# Changing a nanobody against an Enterobacterales prophage protein

Target, a prophage protein from Enterobacterales: MNLKEVVKGMCKAYPGGREAMAGALGMTVTQFNNNLYEKNGCRFFEVSELEAMEDISNTSLLADYFARRRGALLVDVPHLEELDRVDLFSRAMRTSAARGQVDQIIEQALEDGVIERHEAEEIMVHHRRHLAAREEEIAAIITLFSRKKK

Starting nanobody (both chains numbered sequentially): DVQLVESGGGLVHPGGSLRLSCAASGRTISGFAMGWFRQAPGKDREFVAAINARGSRTYYADSVQGRFTISRDNDKNSVYLQMNSLKPEDTAVYYCAAKPPSSYSSDSDELDYWGRGTQVTVSS

The predicted pose of the binder on its target:
Amino acid sequence: MNLKEVVKGMCKAYPGGREAMAGALGMTVTQFNNNLYEKNGCRFFEVSELEAMEDISNTSLLADYFARRRGALLVDVPHLEELDRVDLFSRAMRTSAARGQVDQIIEQALEDGVIERHEAEEIMVHHRRHLAAREEEIAAIITLFSRKKK
Amino acid sequence: DVQLVESGGGLVHPGGSLRLSCAASGRTISGFAMGWFRQAPGKDREFVAAINARGSRTYYADSVQGRFTISRDNDKNSVYLQMNSLKPEDTAVYYCAAKPPSSYSSDSDELDYWGRGTQVTVSS
């Protein structure tokens, strides 16, 4: 996935699509397309414009692009104010279920002894869900049993 | 599910002001990106303003920049659009929209949420 595809994905995720995204940046659709396709002497979007598109689409597509370029994984960090101890067992079950889904998808992908690119991508999507679930579980444990000092 | 109800529309003279409110229910809008759109008769719905999930950044269409201000109050589960220096071309139905987080690690196919709209008419 290149940056052009990242921008298209952010537009697809945003209400009203590319037209609304262009409006949010203070651009006409023609100006937006010139930047996207680098036409009429226009350069691609500036970093601040890419960040704006990620913000308003409420996605992590840009962050994920850069993490993958560095060979790293993007993992969501939970908002601690939403954690509570009453569901620690449920969080542990959720983590375990998410791990099981990863294992099932790997098993399916290995049916013919070869993992294709789209299968590898699907495995990683579910793996990141498992990592996020585990992160939430650990954050909940730490938060609930780490008393705020006095 | 999130339900959005806009209010504060009405009739106003050119140069006047209105404050639109969007009250959310069902879920907290903490973590949602919020926005305002508008649709004039016979025209496509267009972007007006947006505020990111944290409330730290706002974005405006060129046609309203400097005149409109979007804000959010997560404690009241509400989003606002302060509209100043109103012009006849601002006449439209104004819609509140909520975009849930779509993180990389989420299996969310959650749809965008839209209000029913509130009419704003700017007329001499």
């Amino acid at each position: 996935m290149n940056l052009k595809e990242v921008v298209k994905g952010m537009c697809k995720a945003y209400p009203g699509g590319r037209e609304a995204m262009a409006g949010a940046l203070g651009m006409t659709v023609t100006q937006f397309n010139n930047n996207l396709y680098e036409k009429n002497g226009c350069r691609f979007f500036e970093v601040s414009e890419l960040e704006a598109m990620e913000d308003i689409s409420n996605t992590s597509l840009l962050a994920d692009y850069f993490a993958r370029r560095r060979g790293a994984l993007l993992v969501d960090v939970p908002h601690l104010e939403e954690l509570d101890r009453v569901d620690l067992f449920s969080r542990a079950m959720r983590t375990s279920a998410a791990r099981g889904q990863v294992d099932q998808i790997i098993e399916q992908a290995l049916e013919d002894g070869v993992i294709e690119r789209h299968e590898a991508e699907e495995i990683m999507v579910h793996h990141r869900r498992h990592l996020a679930a585990r992160e939430e579980e650990i954050a909940a444990i730490i938060t609930l049993f780490s008393r705020k000092k006095k | 599910d999130v339900q959005l109800v806009e209010s504060g529309g009405g009739l106003v003279h050119p140069g006047g002001s209105l404050r639109l409110s969007c009250a959310a229910s069902g879920r907290t809008i903490s973590g949602f990106a919020m926005g305002w759109f508008r649709q004039a008769p016979g025209k496509d719905r267009e972007f007006v303003a947006a505020i990111n999930a944290r409330g730290s950044r706002t974005y405006y269409a060129d046609s309203v920049q400097g005149r409109f201000t979007i804000s959010r109050d997560n404690d009241k589960n509400s989003v606002y659009l302060q509209m100043n220096s109103l012009k006849p071309e601002d006449t439209a139905v104004y819609y509140c929209a909520a975009k849930p987080p779509s993180s990389y690690s989420s299996d969310s196919d959650e749809l965008d949420y839209w209000g029913r709209g509130t009419q704003v008419t700017v007329s001499s």

All structures and binding effects here are computed, not measured, and may be mistaken.

## Round 1: Tyr59 to Leu

The binder's Tyr59, in CDR2, rests against the target's helical Ala52, Asp55 and Ile56 and hydrogen-bonds to Asp55. Is the predicted effect of leucine on affinity positive, negative or null?

Positive, so this variant becomes the running best. Leucine gives up the hydrogen bond but touches the target's Ala24, Ala52 and Ile56, a nonpolar patch that probably suits an aliphatic side chain.

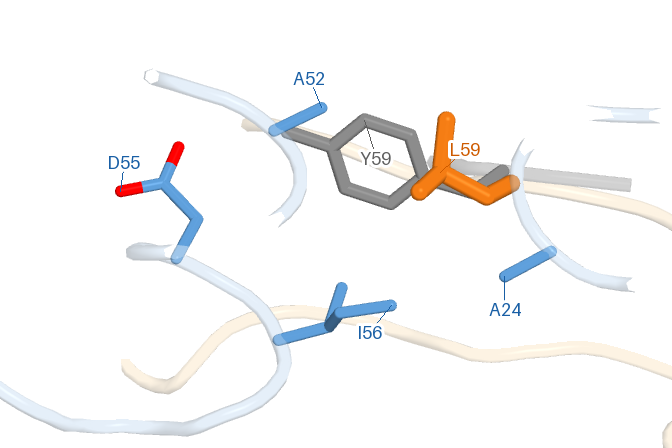
Tyr59 to Leu beside target Ala24, Ala52, Asp55 and Ile56, with the old side chain gray, the new one orange and target residues blue. These views use one predicted model apiece and draw its polar contacts as dashes; a bond that most other predictions lack is treated as absent in the text.

## Round 2: Arg57 to Pro

Arg57, in the binder's CDR2, forms salt bridges with the target's Glu51 and Asp55 and leans on Ala52. What is the computed verdict on proline?

Strongly detrimental, with no reliable binding arrangement found. Proline removes the positive charge facing this acidic helix and restricts the backbone, and either could be responsible.

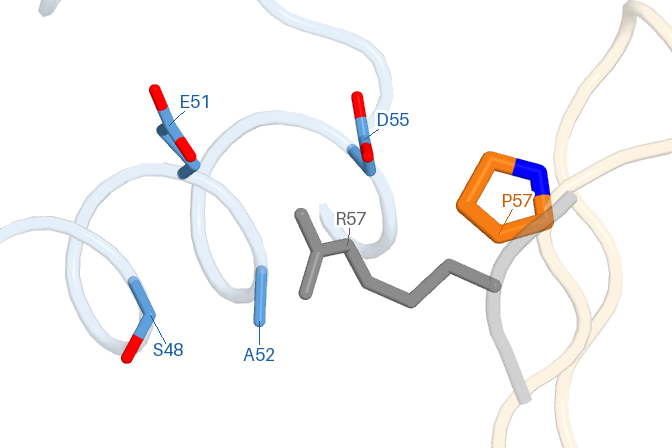
Arg57 to Pro, with target Glu51, Ala52 and Asp55.

## Round 3: Pro101 to Ser

The binder's Pro101, in CDR3, only grazes the target's Asn58. Can serine be expected to help engage the target?

No, it is predicted to be very detrimental, leaving the binder's placement uncertain. So slight a contact cannot explain this; the rigid proline may hold CDR3 in shape.

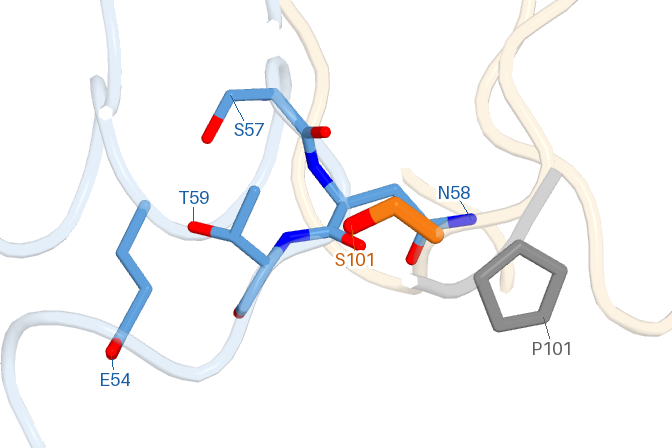
Pro101 to Ser, overlaid on the earlier design's pose, near target Ser57, Asn58 and Thr59.

## Round 4: Ser102 to Glu

Ser102, in the binder's CDR3, makes a backbone-to-backbone hydrogen bond with the target's Asn58 and touches Thr59. Does the glutamate variant retain less predicted affinity than the running best?

Yes, far less, and no trustworthy complex emerges. Glutamate could in principle keep the backbone bond, so its negative charge may be the difficulty beside this target loop.

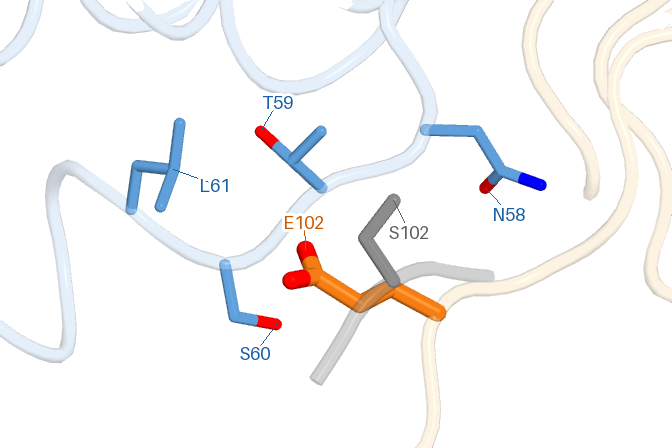
Ser102 to Glu, with target Asn58, Thr59 and Ser60.

## Round 5: Arg57 to Lys

Lysine keeps the positive charge with which the binder's Arg57 pairs with the target's Glu51 and Asp55. Is its modelled effect positive, negative or null?

Sharply negative, with no dependable docking. Charge alone appears insufficient. Arginine's longer reach and flat guanidinium group, which donates hydrogen bonds in several directions, may be what this site needs.

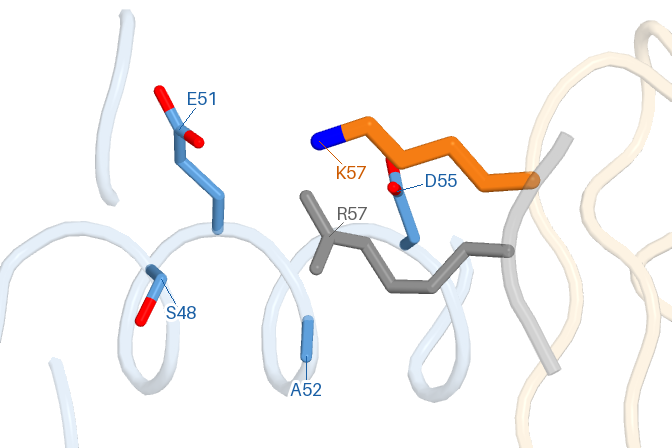
Arg57 to Lys, with target Glu51, Ala52 and Asp55.

## Round 6: Leu59 to Ser and Ser102 to Arg

The binder's Leu59 covers the target's Ala24, Ala52 and Ile56, while its Ser102 lies along Asn58 and Thr59. What is the predicted verdict on this pair?

Neutral, and the running best stays, although the binder shifts position. Ser59 now touches the target's Gly23 and hydrogen-bonds to the Ala20 backbone, while Arg102 bonds backbone to backbone with Asn58 and Ser60. The new contacts may offset the lost ones.

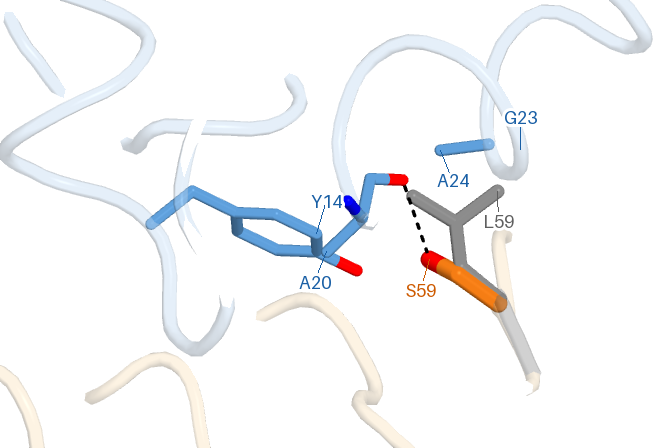
Leu59 to Ser, with the old binder overlaid on the new pose, near target Ala20, Gly23 and Ala24.

## Round 7: Arg57 to Asn and Pro100 to Asn

The binder's Arg57 bridges the target's Glu51 and Asp55, and Pro100 in CDR3 brushes the target's Asn58. Can two asparagines be regarded as beneficial?

No, they are computed to be highly detrimental, with no convincing fit. Losing arginine could suffice, given the earlier rounds, so little can be inferred about Pro100.

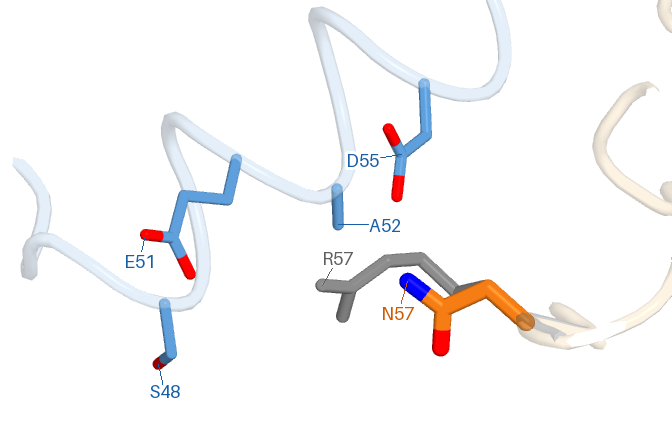
Arg57 to Asn, overlaid on the earlier design's pose, near target Glu51, Ala52 and Asp55.

## Round 8: Arg57 to Ser and Ser102 to Trp

These changes replace the binder's partner for target Glu51 and Asp55 and add bulk where Ser102 meets target Asn58 and Thr59. Is this variant expected to retain less affinity than the running best?

Yes, much less, and its position on the target is unresolved. Every replacement of Arg57 has fared this way, so tryptophan cannot be blamed separately.

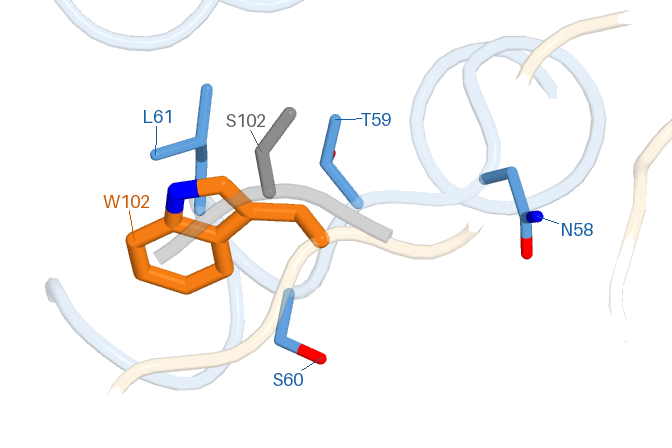
Ser102 to Trp, with target Asn58, Thr59 and Ser60.

## Round 9: Asp112 to Asn

Asp112, late in the binder's CDR3, sits against Pro15 in a target loop. Is the predicted effect of asparagine positive, negative or null?

Positive, and Asn112 joins Leu59 in the running best. It keeps the Pro15 contact and hydrogen-bonds to the backbone of the target's Ala13. The likely reason is that an amide can donate to a backbone carbonyl, which a charged carboxylate cannot. Elsewhere, the binder's Ser103 regains a hydrogen bond to target Asp76 that was lost in round 1.

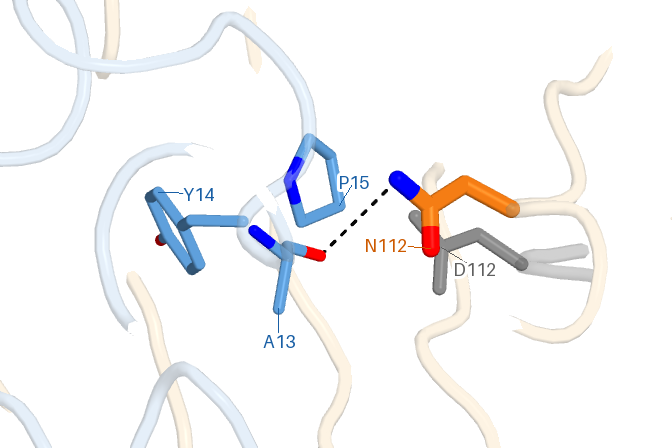
Asp112 to Asn, with target Ala13, Tyr14 and Pro15.

## Round 10: Ser106 to Ile

The binder's Ser106, in CDR3, has no stable contact with the target. What is the modelled verdict on isoleucine?

Neutral, so it is not kept. Isoleucine reaches the target's Met1, but a chain end is often mobile and may offer little support.

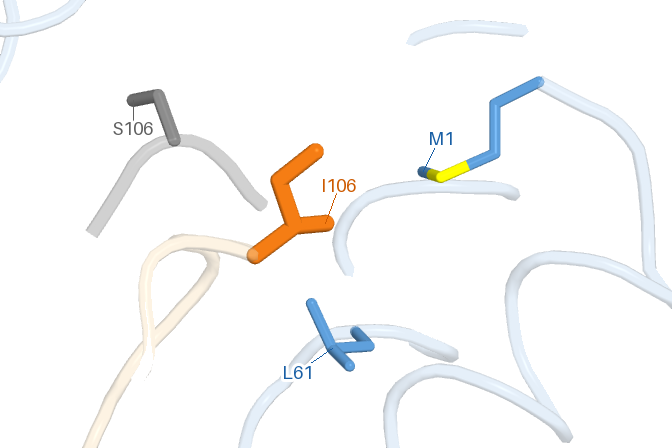
Ser106 to Ile, with the old binder overlaid on the new pose, near target Met1 and Leu61.

## Round 11: Ser102 to Arg and Ser105 to Tyr

In the binder's CDR3, Ser102 now has backbone bonds to the target's Asn58 and Ser60, while Ser105 just skims Leu61. Can this pair be expected to improve engagement?

No, it is predicted to be inconsequential and is dropped. Tyr105 settles against the target's Ala133 and Glu136, but Arg102 loses the backbone bonds, and the binder's Tyr104 loses its hydrogen bonds to the target backbone at Leu74 and Asp76. Gains and losses seem to cancel.

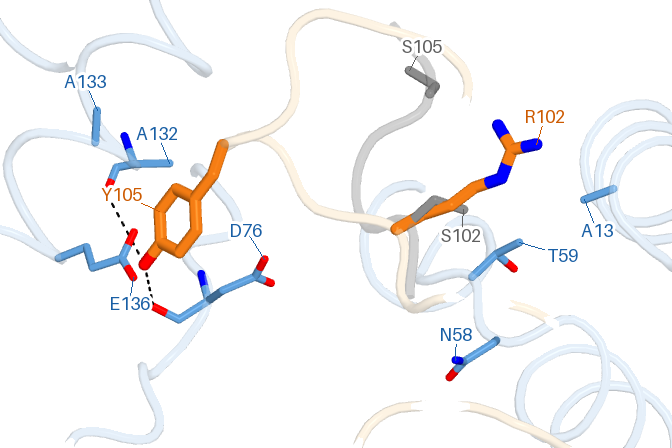
Ser105 to Tyr and Ser102 to Arg, with the old binder overlaid on the new pose, near target Asn58, Asp76, Ala133 and Glu136.

## Round 12: Ser103 to Thr and Ser106 to Gln

The binder's Ser103 hydrogen-bonds to the target's Asp76, whereas Ser106 makes no lasting contact. Does this variant retain less computed affinity than the running best?

No, about the same, and neither change is kept. Thr103 loses the hydrogen bond and only brushes its surroundings, while Gln106 grazes the target's Met1. The bond to Asp76 appears dispensable.

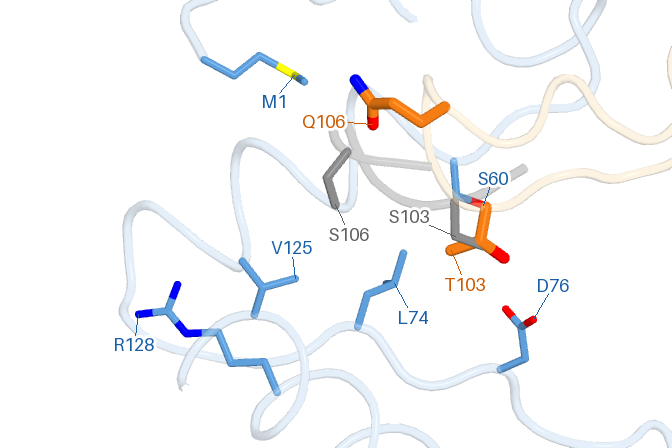
Ser103 to Thr and Ser106 to Gln, with target Met1, Ser60, Leu74 and Asp76.

## Round 13: Lys99 to Val and Ser102 to Arg

The binder's Lys99, in CDR3, lies against the target's Ala13 and Pro15. Its backbone bonds to target Asn58, and that of Ser102 to Asn58 and Ser60. Is the predicted effect of this pair positive, negative or null?

Positive, and both changes enter the running best. Val99 nestles among the target's Tyr14, Pro15, Ser57 and Asn58. Arg102 touches Ala13 and Thr59 and hydrogen-bonds to the Ala13 backbone. Both keep their backbone bonds to Asn58, and the binder's Pro100 adds another. Compact valine may fit this niche while freeing Ala13 for arginine, but neither change is tested alone, so the credit belongs to the pair.

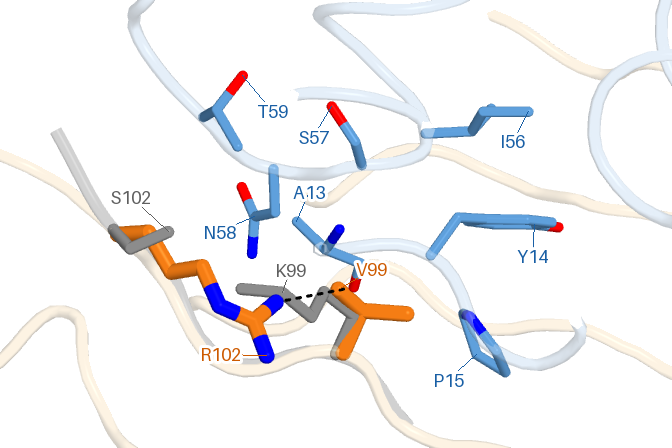
Lys99 to Val and Ser102 to Arg, with target Ala13, Tyr14, Pro15, Asn58 and Thr59.

## Round 14: Ala50 to Arg

Ala50, in the binder's CDR2, contacts the target's Ile56. What is the predicted verdict on arginine?

Severely detrimental, with no credible bound arrangement. A long, charged side chain probably cannot fit where a methyl group meets this hydrophobic residue.

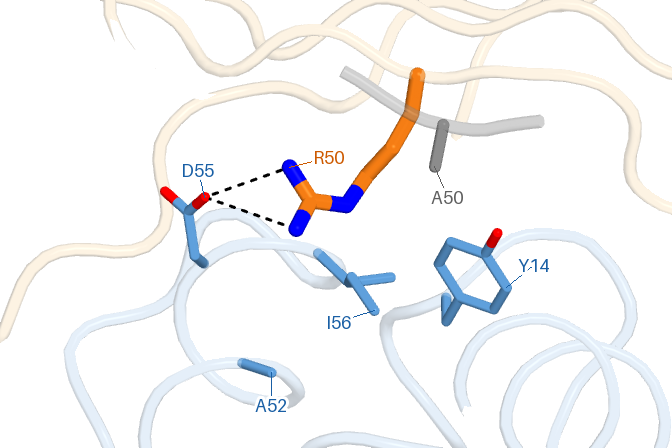
Ala50 to Arg, with target Tyr14, Asp55 and Ile56.

## Round 15: Tyr104 to His and Ser105 to Asn

The binder's Tyr104 rests on the target's Leu74 and Arg128, while Ser105 has no consistent partner. Can this pair be regarded as beneficial?

No, it is modelled as inconsequential, and the running best stands. His104 keeps those neighbors and hydrogen-bonds to the target's Asp64, while Asn105 bonds to Asp76 and the Arg129 backbone. Pro100 loses its bond to target Asn58. The added polar contacts may do little more than replace bonds to water.

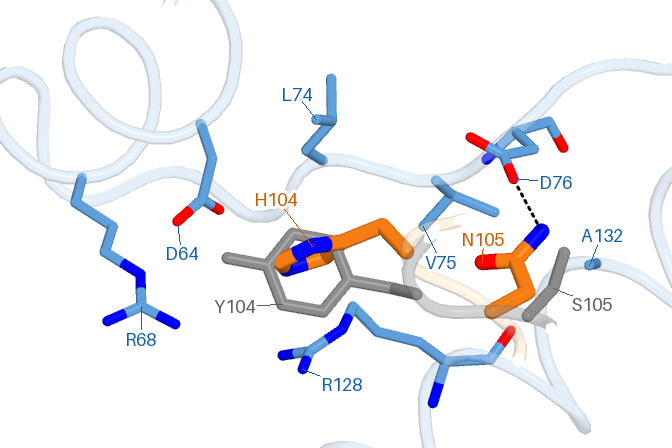
Tyr104 to His and Ser105 to Asn, with target Asp64, Leu74, Asp76 and Arg128.

## Round 16: Ser105 to Thr

Threonine adds a methyl group to the binder's Ser105, which has no steady hold on the target. Does this variant retain less predicted affinity than the running best?

No, about the same, and it is set aside. Threonine finds no regular partner either, suggesting a tolerant position. Pro100 again loses its bond to target Asn58, at no evident cost.

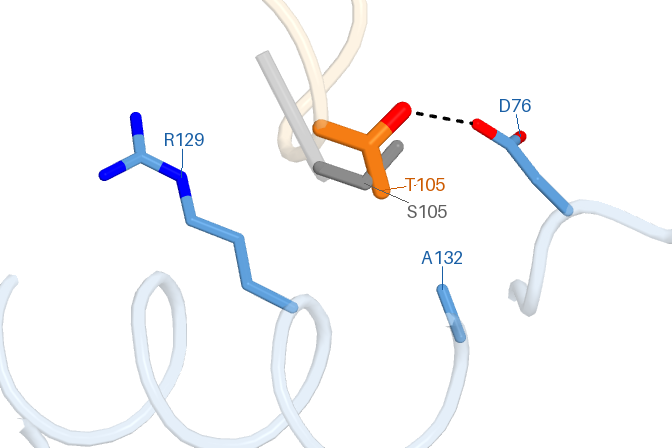
Ser105 to Thr, with target Asp76, Arg129 and Ala132.

## What this target wants from a binder

The best design overall comes from round 13 and carries Leu59, Val99, Arg102 and Asn112. It is predicted to bind far better than the starting nanobody, with a confidently modelled interface.

Final sequence: DVQLVESGGGLVHPGGSLRLSCAASGRTISGFAMGWFRQAPGKDREFVAAINARGSRTLYADSVQGRFTISRDNDKNSVYLQMNSLKPEDTAVYYCAAVPPRSYSSDSDELNYWGRGTQVTVSS

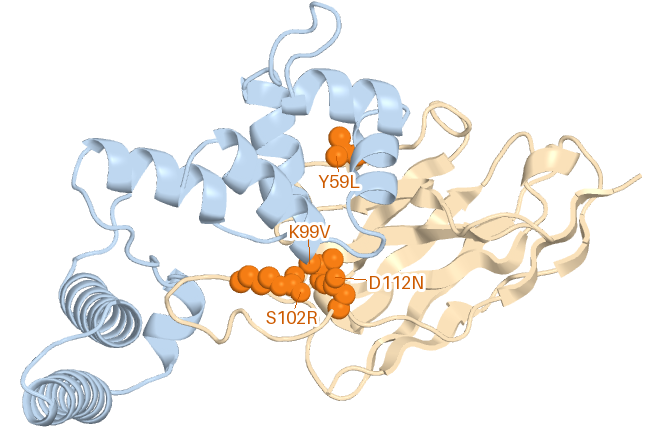
The whole final complex, with the target pale blue, the binder pale orange and side chains that differ from the start as orange spheres.

In CDR2, the predictions favor arginine at 57 facing the target's acidic Asp55, with small Ala50 and aliphatic Leu59 against the target's Ile56. In CDR3, they favor proline at 101, Val99 together with Arg102 along the target's Asn58 loop, and a neutral hydrogen-bond donor at 112 for the target's Ala13 backbone. The framework's Phe37, Phe47 and Trp114, never varied, supply aromatic contacts around the target's Tyr14 and Pro15.

The predictions argue against replacing the binder's Arg57, even with lysine, and against serine at 101, glutamate at 102 or a bulky charge at 50. Changes at binder positions 103 to 106 bring no computed gain, even when they add contacts.